Editing a minibinder against a DUF493 protein

The target is a DUF493 domain-containing protein from Spirochaetota.

Target sequence: MIPGLTSDTIEFPVSYTLKVIMETSKGDENNINFITEVLIAMNIPFSNWSKKKSGEGKYTSYSVDITVETLIILRLLYTEIKANPDVKFAI

Starting binder sequence: SAREKRLLQFAFFAQEAATMSEEELEEQRKFLRMLEEDEGISRRTFDRKWRVILRFRERVRREGIDPDSLESQRELVRAARRAEQ

Modelled complex:
Amino acid sequence: MIPGLTSDTIEFPVSYTLKVIMETSKGDENNINFITEVLIAMNIPFSNWSKKKSGEGKYTSYSVDITVETLIILRLLYTEIKANPDVKFAI
Amino acid sequence: SAREKRLLQFAFFAQEAATMSEEELEEQRKFLRMLEEDEGISRRTFDRKWRVILRFRERVRREGIDPDSLESQRELVRAARRAEQ
Repeated sequence: MIPGLTSDTIEFPVSYTLKVIMETSKGDENNINFITEVLIAMNIPFSNWSKKKSGEGKYTSYSVDITVETLIILRLLYTEIKANPDVKFAI
Repeated sequence: SAREKRLLQFAFFAQEAATMSEEELEEQRKFLRMLEEDEGISRRTFDRKWRVILRFRERVRREGIDPDSLESQRELVRAARRAEQ
């Protein structure tokens, strides 16, 4: 039995890749600093940044590996990320 | 595994999508499609996964099921896995 999803229970801490779509015009430094500041404020460890332009360059998708300790922290993370109007999507 | 984590992320999105307005849902569909296209997911596979979200949303509205329950999440993972086959 594999811990986590396949046992019909979710086991924390969970490690996965957070993906956030933001407007390209604000610049990568600004956008990554925003996401980083949220992660730091919530004590969420992160590594392995990457990015890819989408929507013919209008949007940029940022990806970062994170580890989240609880479902409550996970839900709060998305609330904080989405509070920025430059964030169009987060998963 | 990475696949299992991706399916969990999808299920979590589907749970949030269950109570979105129609306008918000359509905007979110656009961005989800962009992400999945970037990861090489075919349009056909994306459409099948999107139907999982729409069916779940309809069940929440018509049957009053709790969209945030662990049972709902497990069902969504299973349905999404099938849609990717």

Every structure and effect described here comes from a computed prediction of the interface, not from measurement.

The first mutant changed Gln28 to Met and Met34 to Phe, both in the binder's second helix, and was predicted to be a far poorer binder than the baseline, the starting design. Met28 still lay against the target's Phe89 but could not repeat glutamine's hydrogen bond to the Lys88 backbone. Phe34 stayed on the target's Ser54 and traded Tyr59 for Ile21. The binder shifted, and either edit could have been responsible.

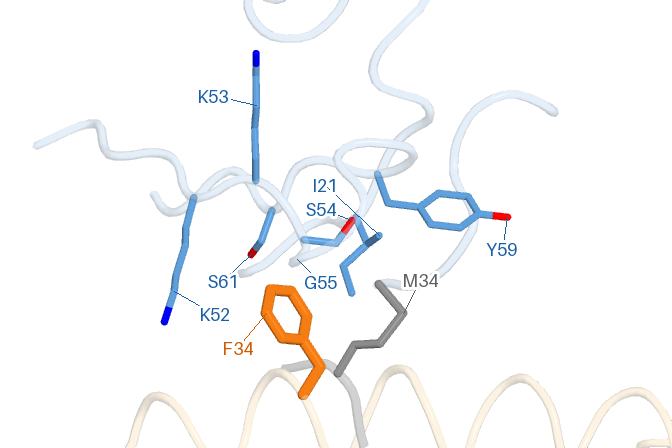
Met34 to Phe near the target's Ile21, Ser54 and Tyr59, with the old side chain gray, the new one orange and target residues blue. Throughout, dashed lines are the polar contacts of just the one model drawn; a bond that most other predictions lack is treated as absent in the text.

Predicted affinity after changing Leu35 to Lys, also in helix 2, was reduced. Leucine had rested on the target's Lys19, Ile21 and Phe89, whereas lysine touched Lys19 and Ile91. The salt bridge from the binder's Glu39 to Lys19 also disappeared. A positive charge probably suited neither this greasy patch nor the neighboring lysine.

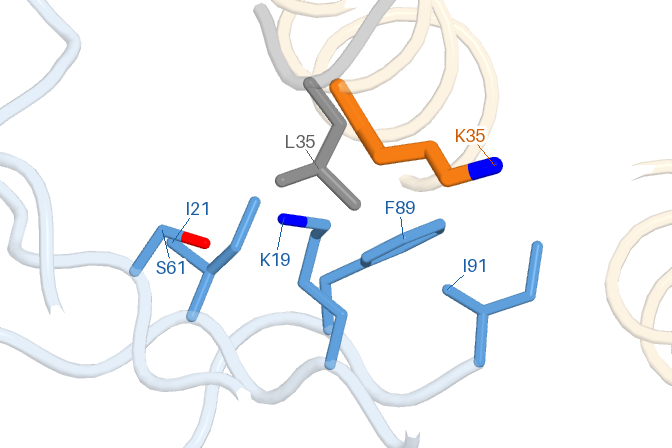
Leu35 to Lys among the target's Lys19, Ile21, Phe89 and Ile91.

Changing Lys5 to Ile in helix 1 and Gln28 to Tyr made the modelled interaction much weaker. Both original residues had hydrogen bonded to the target's backbone, at Ser15 and Lys88 respectively, and both bonds were lost. In a shifted pose, Ile5 met the target's Ile10, Val14, Tyr16 and Leu74, while Tyr28 stayed on Phe89. The new hydrophobic contacts apparently did not make up for the rearrangement.

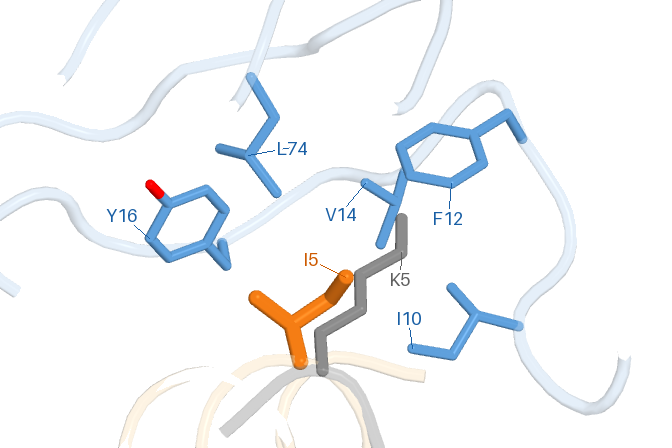
Lys5 to Ile near the target's Ile10, Val14, Tyr16 and Leu74, with the old binder laid onto the new pose.

The pairing of Gln28 to Glu with Leu32 to Arg was expected to weaken the complex greatly. The mutant could not be placed reliably, so its contacts were unknown. Both helix 2 residues had leaned on the target's Phe89, and putting two charges beside that ring may have been costly.

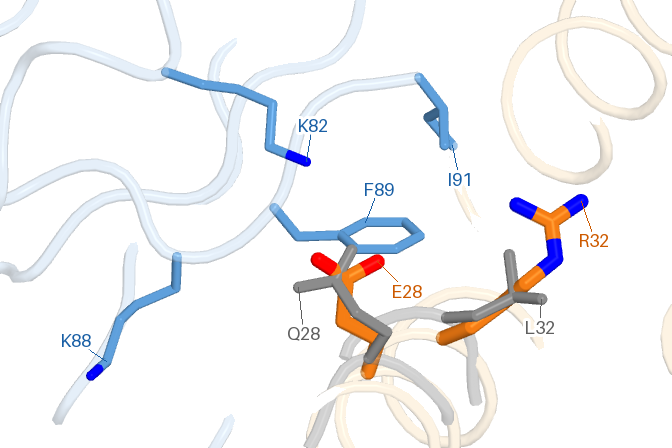
Gln28 to Glu and Leu32 to Arg, with the target's Lys82, Lys88 and Phe89.

Carrying Phe10 to Tyr in helix 1 and Phe31 to Ile in helix 2, the binder formed a far weaker predicted interaction. Phe10 had only grazed the target's Ile91, and tyrosine found no lasting contact. Phe31 had been nestled among the target's Ile21, Tyr59, Lys88 and Phe89, but the binder moved and Ile31 landed on Tyr16 and Tyr78. The short, branched side chain was the likelier culprit, though it was not tested alone.

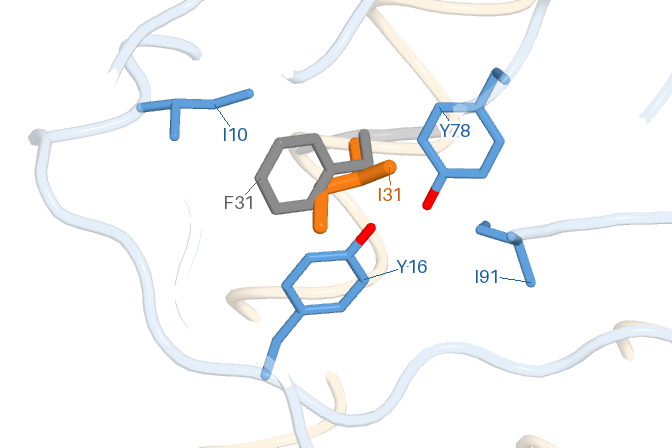
Phe31 to Ile near the target's Tyr16 and Tyr78, with the old binder laid onto the new pose.

Changing Arg74 to Glu in helix 4 was predicted to leave binding about the same. The salt bridge to the target's Asp8 vanished, and glutamate merely brushed Asp8 and Thr9, while the binder's Val77 picked up a contact with Asp8. This charge pair on a target loop seemed dispensable.

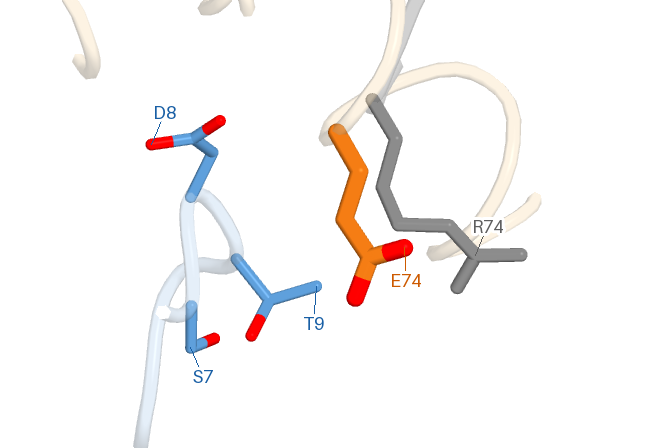
Arg74 to Glu beside the target's Ser7, Asp8 and Thr9.

Computed affinity after Gln28 to Glu and, in helix 4, Gln73 to Lys was essentially unchanged. Glu28 stayed on the target's Phe89 and exchanged the backbone hydrogen bond for a salt bridge to Lys82. Lys73 gave up glutamine's contact with the target's Ile10 and just reached Leu71. Since Glu28 was tolerated here, suspicion for the earlier loss fell on Arg32.

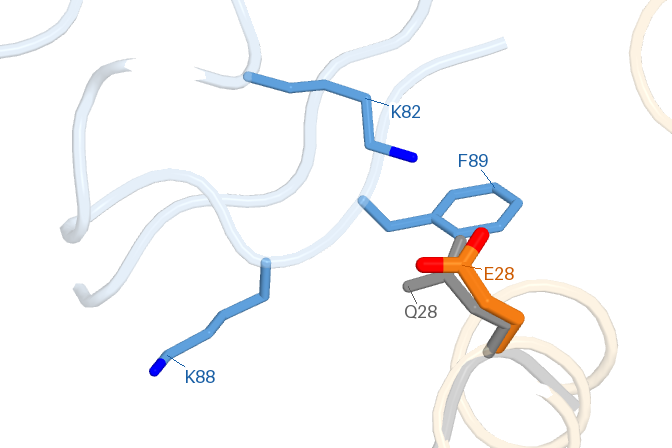
Gln28 to Glu with the target's Lys82, Lys88 and Phe89.

Changing Gln9 to Glu in helix 1 made the predicted interaction weaker. Glutamate kept the contacts with the target's Tyr16 and Ile91 but lost the hydrogen bond to the Thr17 backbone. The two side chains are nearly the same shape, so the cost probably came from replacing an amide, which can donate a hydrogen bond, with a charged group that cannot.

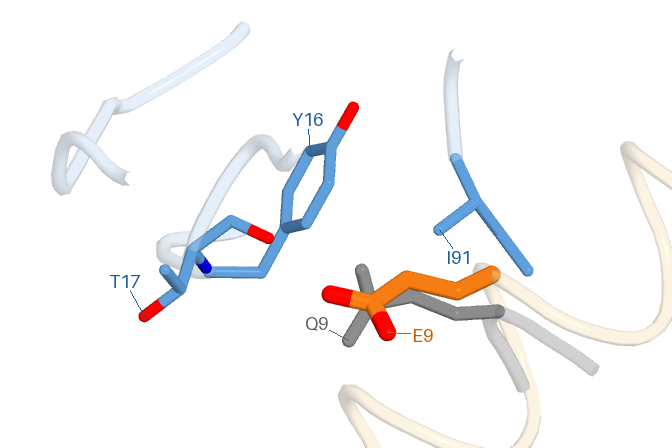
Gln9 to Glu beside the target's Tyr16, Thr17 and Ile91.

Two helix 1 edits, Lys5 to Met and Gln9 to His, were expected to weaken the complex. The binder shifted, with Met5 settling on the target's Ile10, Val14 and Tyr16, and His9 hydrogen bonding to Tyr16 and Tyr78. These new contacts apparently could not replace the original bonds to the target's backbone at Ser15 and Thr17.

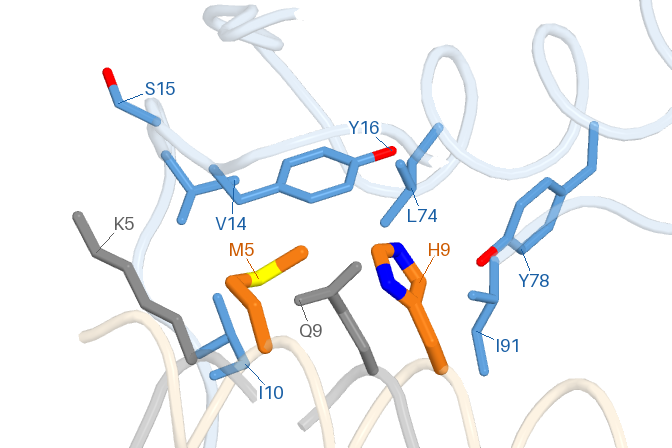
Gln9 to His and Lys5 to Met, with the target's Ile10, Val14, Ser15, Tyr16 and Tyr78.

With Phe31 changed to Met, the binder's modelled interaction roughly matched the baseline's. Methionine reached the same target residues as the ring had: Ile21, Tyr59, Lys88 and Phe89. This pocket seemed to accept a long, flexible hydrophobic side chain as readily as an aromatic one.

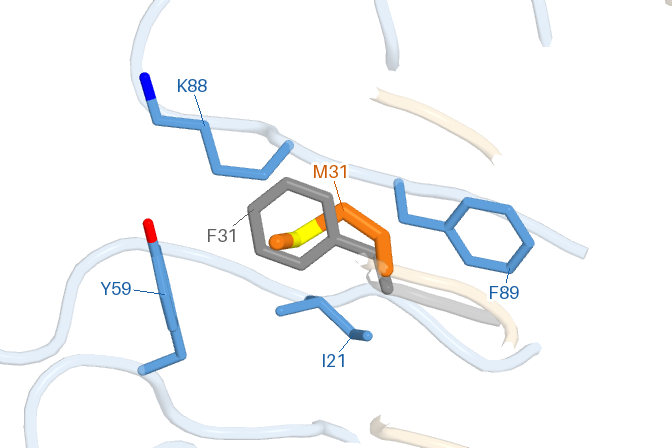
Phe31 to Met among the target's Ile21, Tyr59, Lys88 and Phe89.

The mutant with Gln9 to Lys and Asp38 to Arg was predicted to be a far poorer binder. No dependable pose emerged. Gln9 had bonded to the target's Thr17 backbone, while Asp38, in helix 2, had touched Lys52 and hydrogen bonded to Ser54. Arginine beside the target's Lys52 may have been repelled, but the two effects could not be separated.

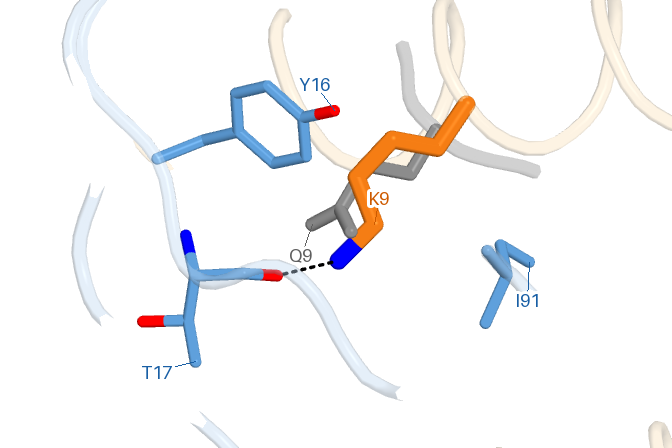
Gln9 to Lys with the target's Tyr16, Thr17 and Ile91.

Predicted affinity after Lys5 to Arg and Phe31 to Ile was sharply reduced. The binder adopted a different pose, in which Arg5 had no persistent contact in place of the bond to the target's Ser15. Ile31 again left its pocket for the target's Tyr16 and Tyr78, adding to the suspicion that isoleucine fitted the original site badly.

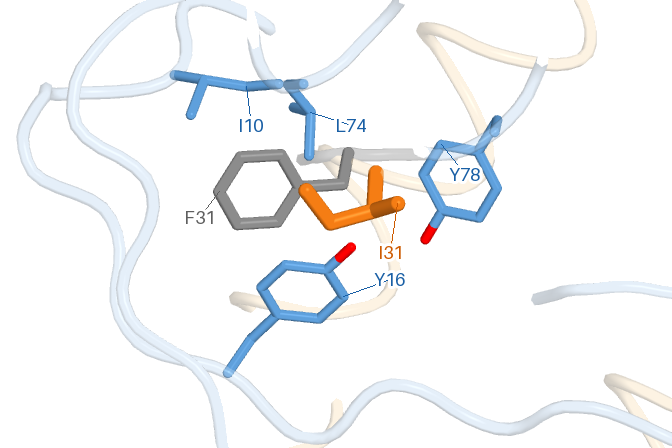
Phe31 to Ile near the target's Tyr16 and Tyr78, with the old binder laid onto the new pose.

Changing Glu16 to Arg in helix 1 made the modelled interaction stronger. Glutamate had made no consistent contact, whereas arginine lay against the target's Tyr78 and hydrogen bonded to the Ala90 backbone. Its length and hydrogen bond donors probably let it reach a site that glutamate could not use. This mutant became the baseline.

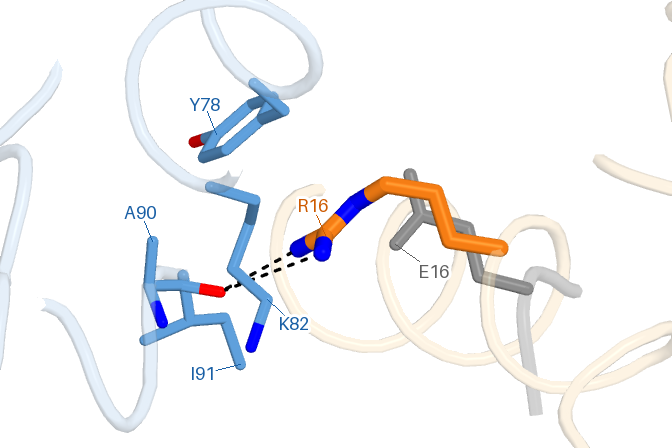
Glu16 to Arg with the target's Tyr78, Lys82 and Ala90.

Changing Glu4 to Met in helix 1 and Glu24 to Asp in helix 2 was expected to leave the complex about as stable. Position 4 moved from the target's Leu5 to Met1, and the shorter Asp24 lost a faint contact with the target's Lys82. Both positions appeared peripheral, and Arg16 remained the only edit kept.

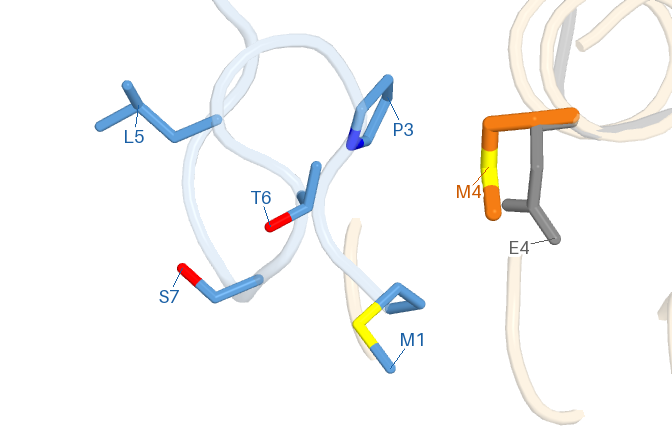
Glu4 to Met near the target's Met1, Pro3 and Leu5.

Carrying Leu35 to Val and the loop edit Asp68 to Ser, the binder formed a predicted interaction close to the baseline's. Leu35 had touched only the target's Lys19 in this baseline, and valine touched Phe89 as well. Ser68 kept a backbone hydrogen bond with the target's Arg75 but no longer packed against it. A smaller hydrophobic residue at 35 seemed acceptable, but neither edit was kept.

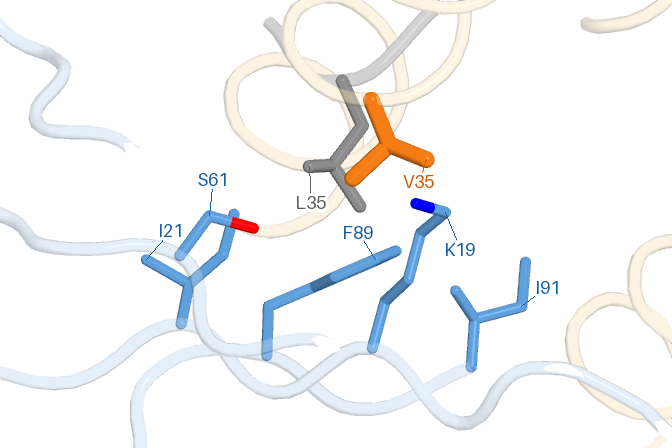
Leu35 to Val among the target's Lys19, Ile21 and Phe89.

The mutant with Leu35 to Tyr and, in helix 4, Leu70 to Lys was predicted to be a better binder. Tyrosine extended beyond the target's Lys19 to cover Phe89 and Ile91, plausibly because a broad ring suited that strand surface. Lys70 settled against the target's Thr9, which leucine had only skimmed. Neither edit was tested alone, and both joined Arg16 in the new baseline.

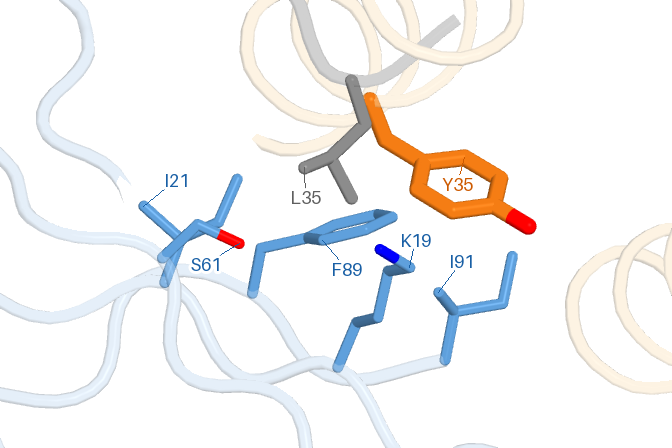
Leu35 to Tyr among the target's Lys19, Phe89 and Ile91.

Computed affinity after Gln28 to Glu on its own was about unchanged. The hydrogen bond to the target's Lys88 backbone again gave way to a salt bridge with Lys82, and contact with Phe89 returned. The exchange looked even, and Gln28 stayed.

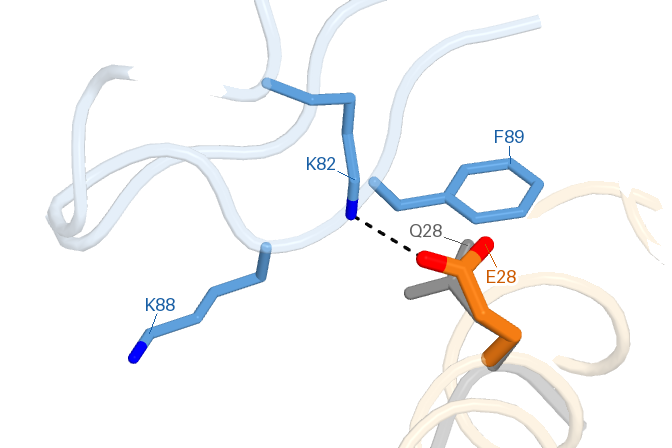
Gln28 to Glu beside the target's Lys82, Lys88 and Phe89.

The best design overall carried Glu16 to Arg, Leu35 to Tyr and Leu70 to Lys. It was predicted to bind far better than the starting design, with a confidently modelled interface.

Final binder sequence: SAREKRLLQFAFFAQRAATMSEEELEEQRKFLRMYEEDEGISRRTFDRKWRVILRFRERVRREGIDPDSKESQRELVRAARRAEQ

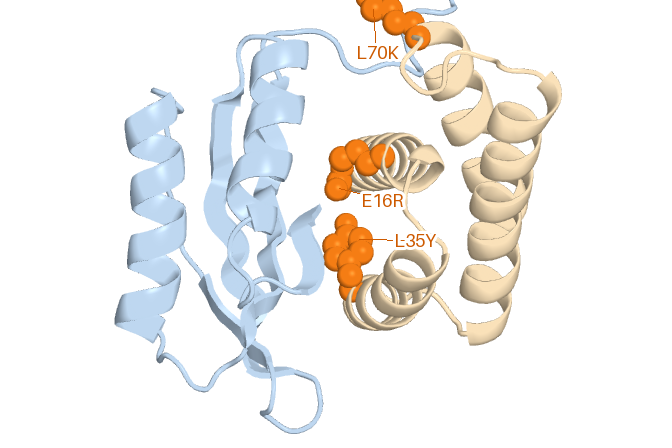
The final complex, with the target pale blue, the binder pale orange and the side chains that differ from the start as orange spheres.

Against this target, the predictions favored a binder that combined hydrogen bonds to the backbone with hydrophobic cover of the strands. In helix 1, that meant Gln9 bonding to the target's Thr17, Arg16 reaching Tyr78 and Ala90, and probably Lys5 bonding to Ser15. The binder's Phe12 and Phe13, never edited, lay on the target's helix around Tyr78 and on Phe89 and Ile91, respectively. In helix 2, the predictions favored Phe or Met at 31, leucine at 32 and an uncharged, largely hydrophobic residue at 35, with tyrosine in the best design. The binder's Asp38 and Glu39 paired with the target's Lys52 and Lys19, position 28 accepted Gln or Glu, and the helix 4 positions tested were more forgiving.

The clearest things to avoid, by these predictions, were Glu at binder position 9 and Lys at 35. Evidence from paired edits also argued against Ile at 31, Arg at 32 or 38, Met or Tyr at 28, Phe at 34, and the other replacements tried for Lys5 and Gln9.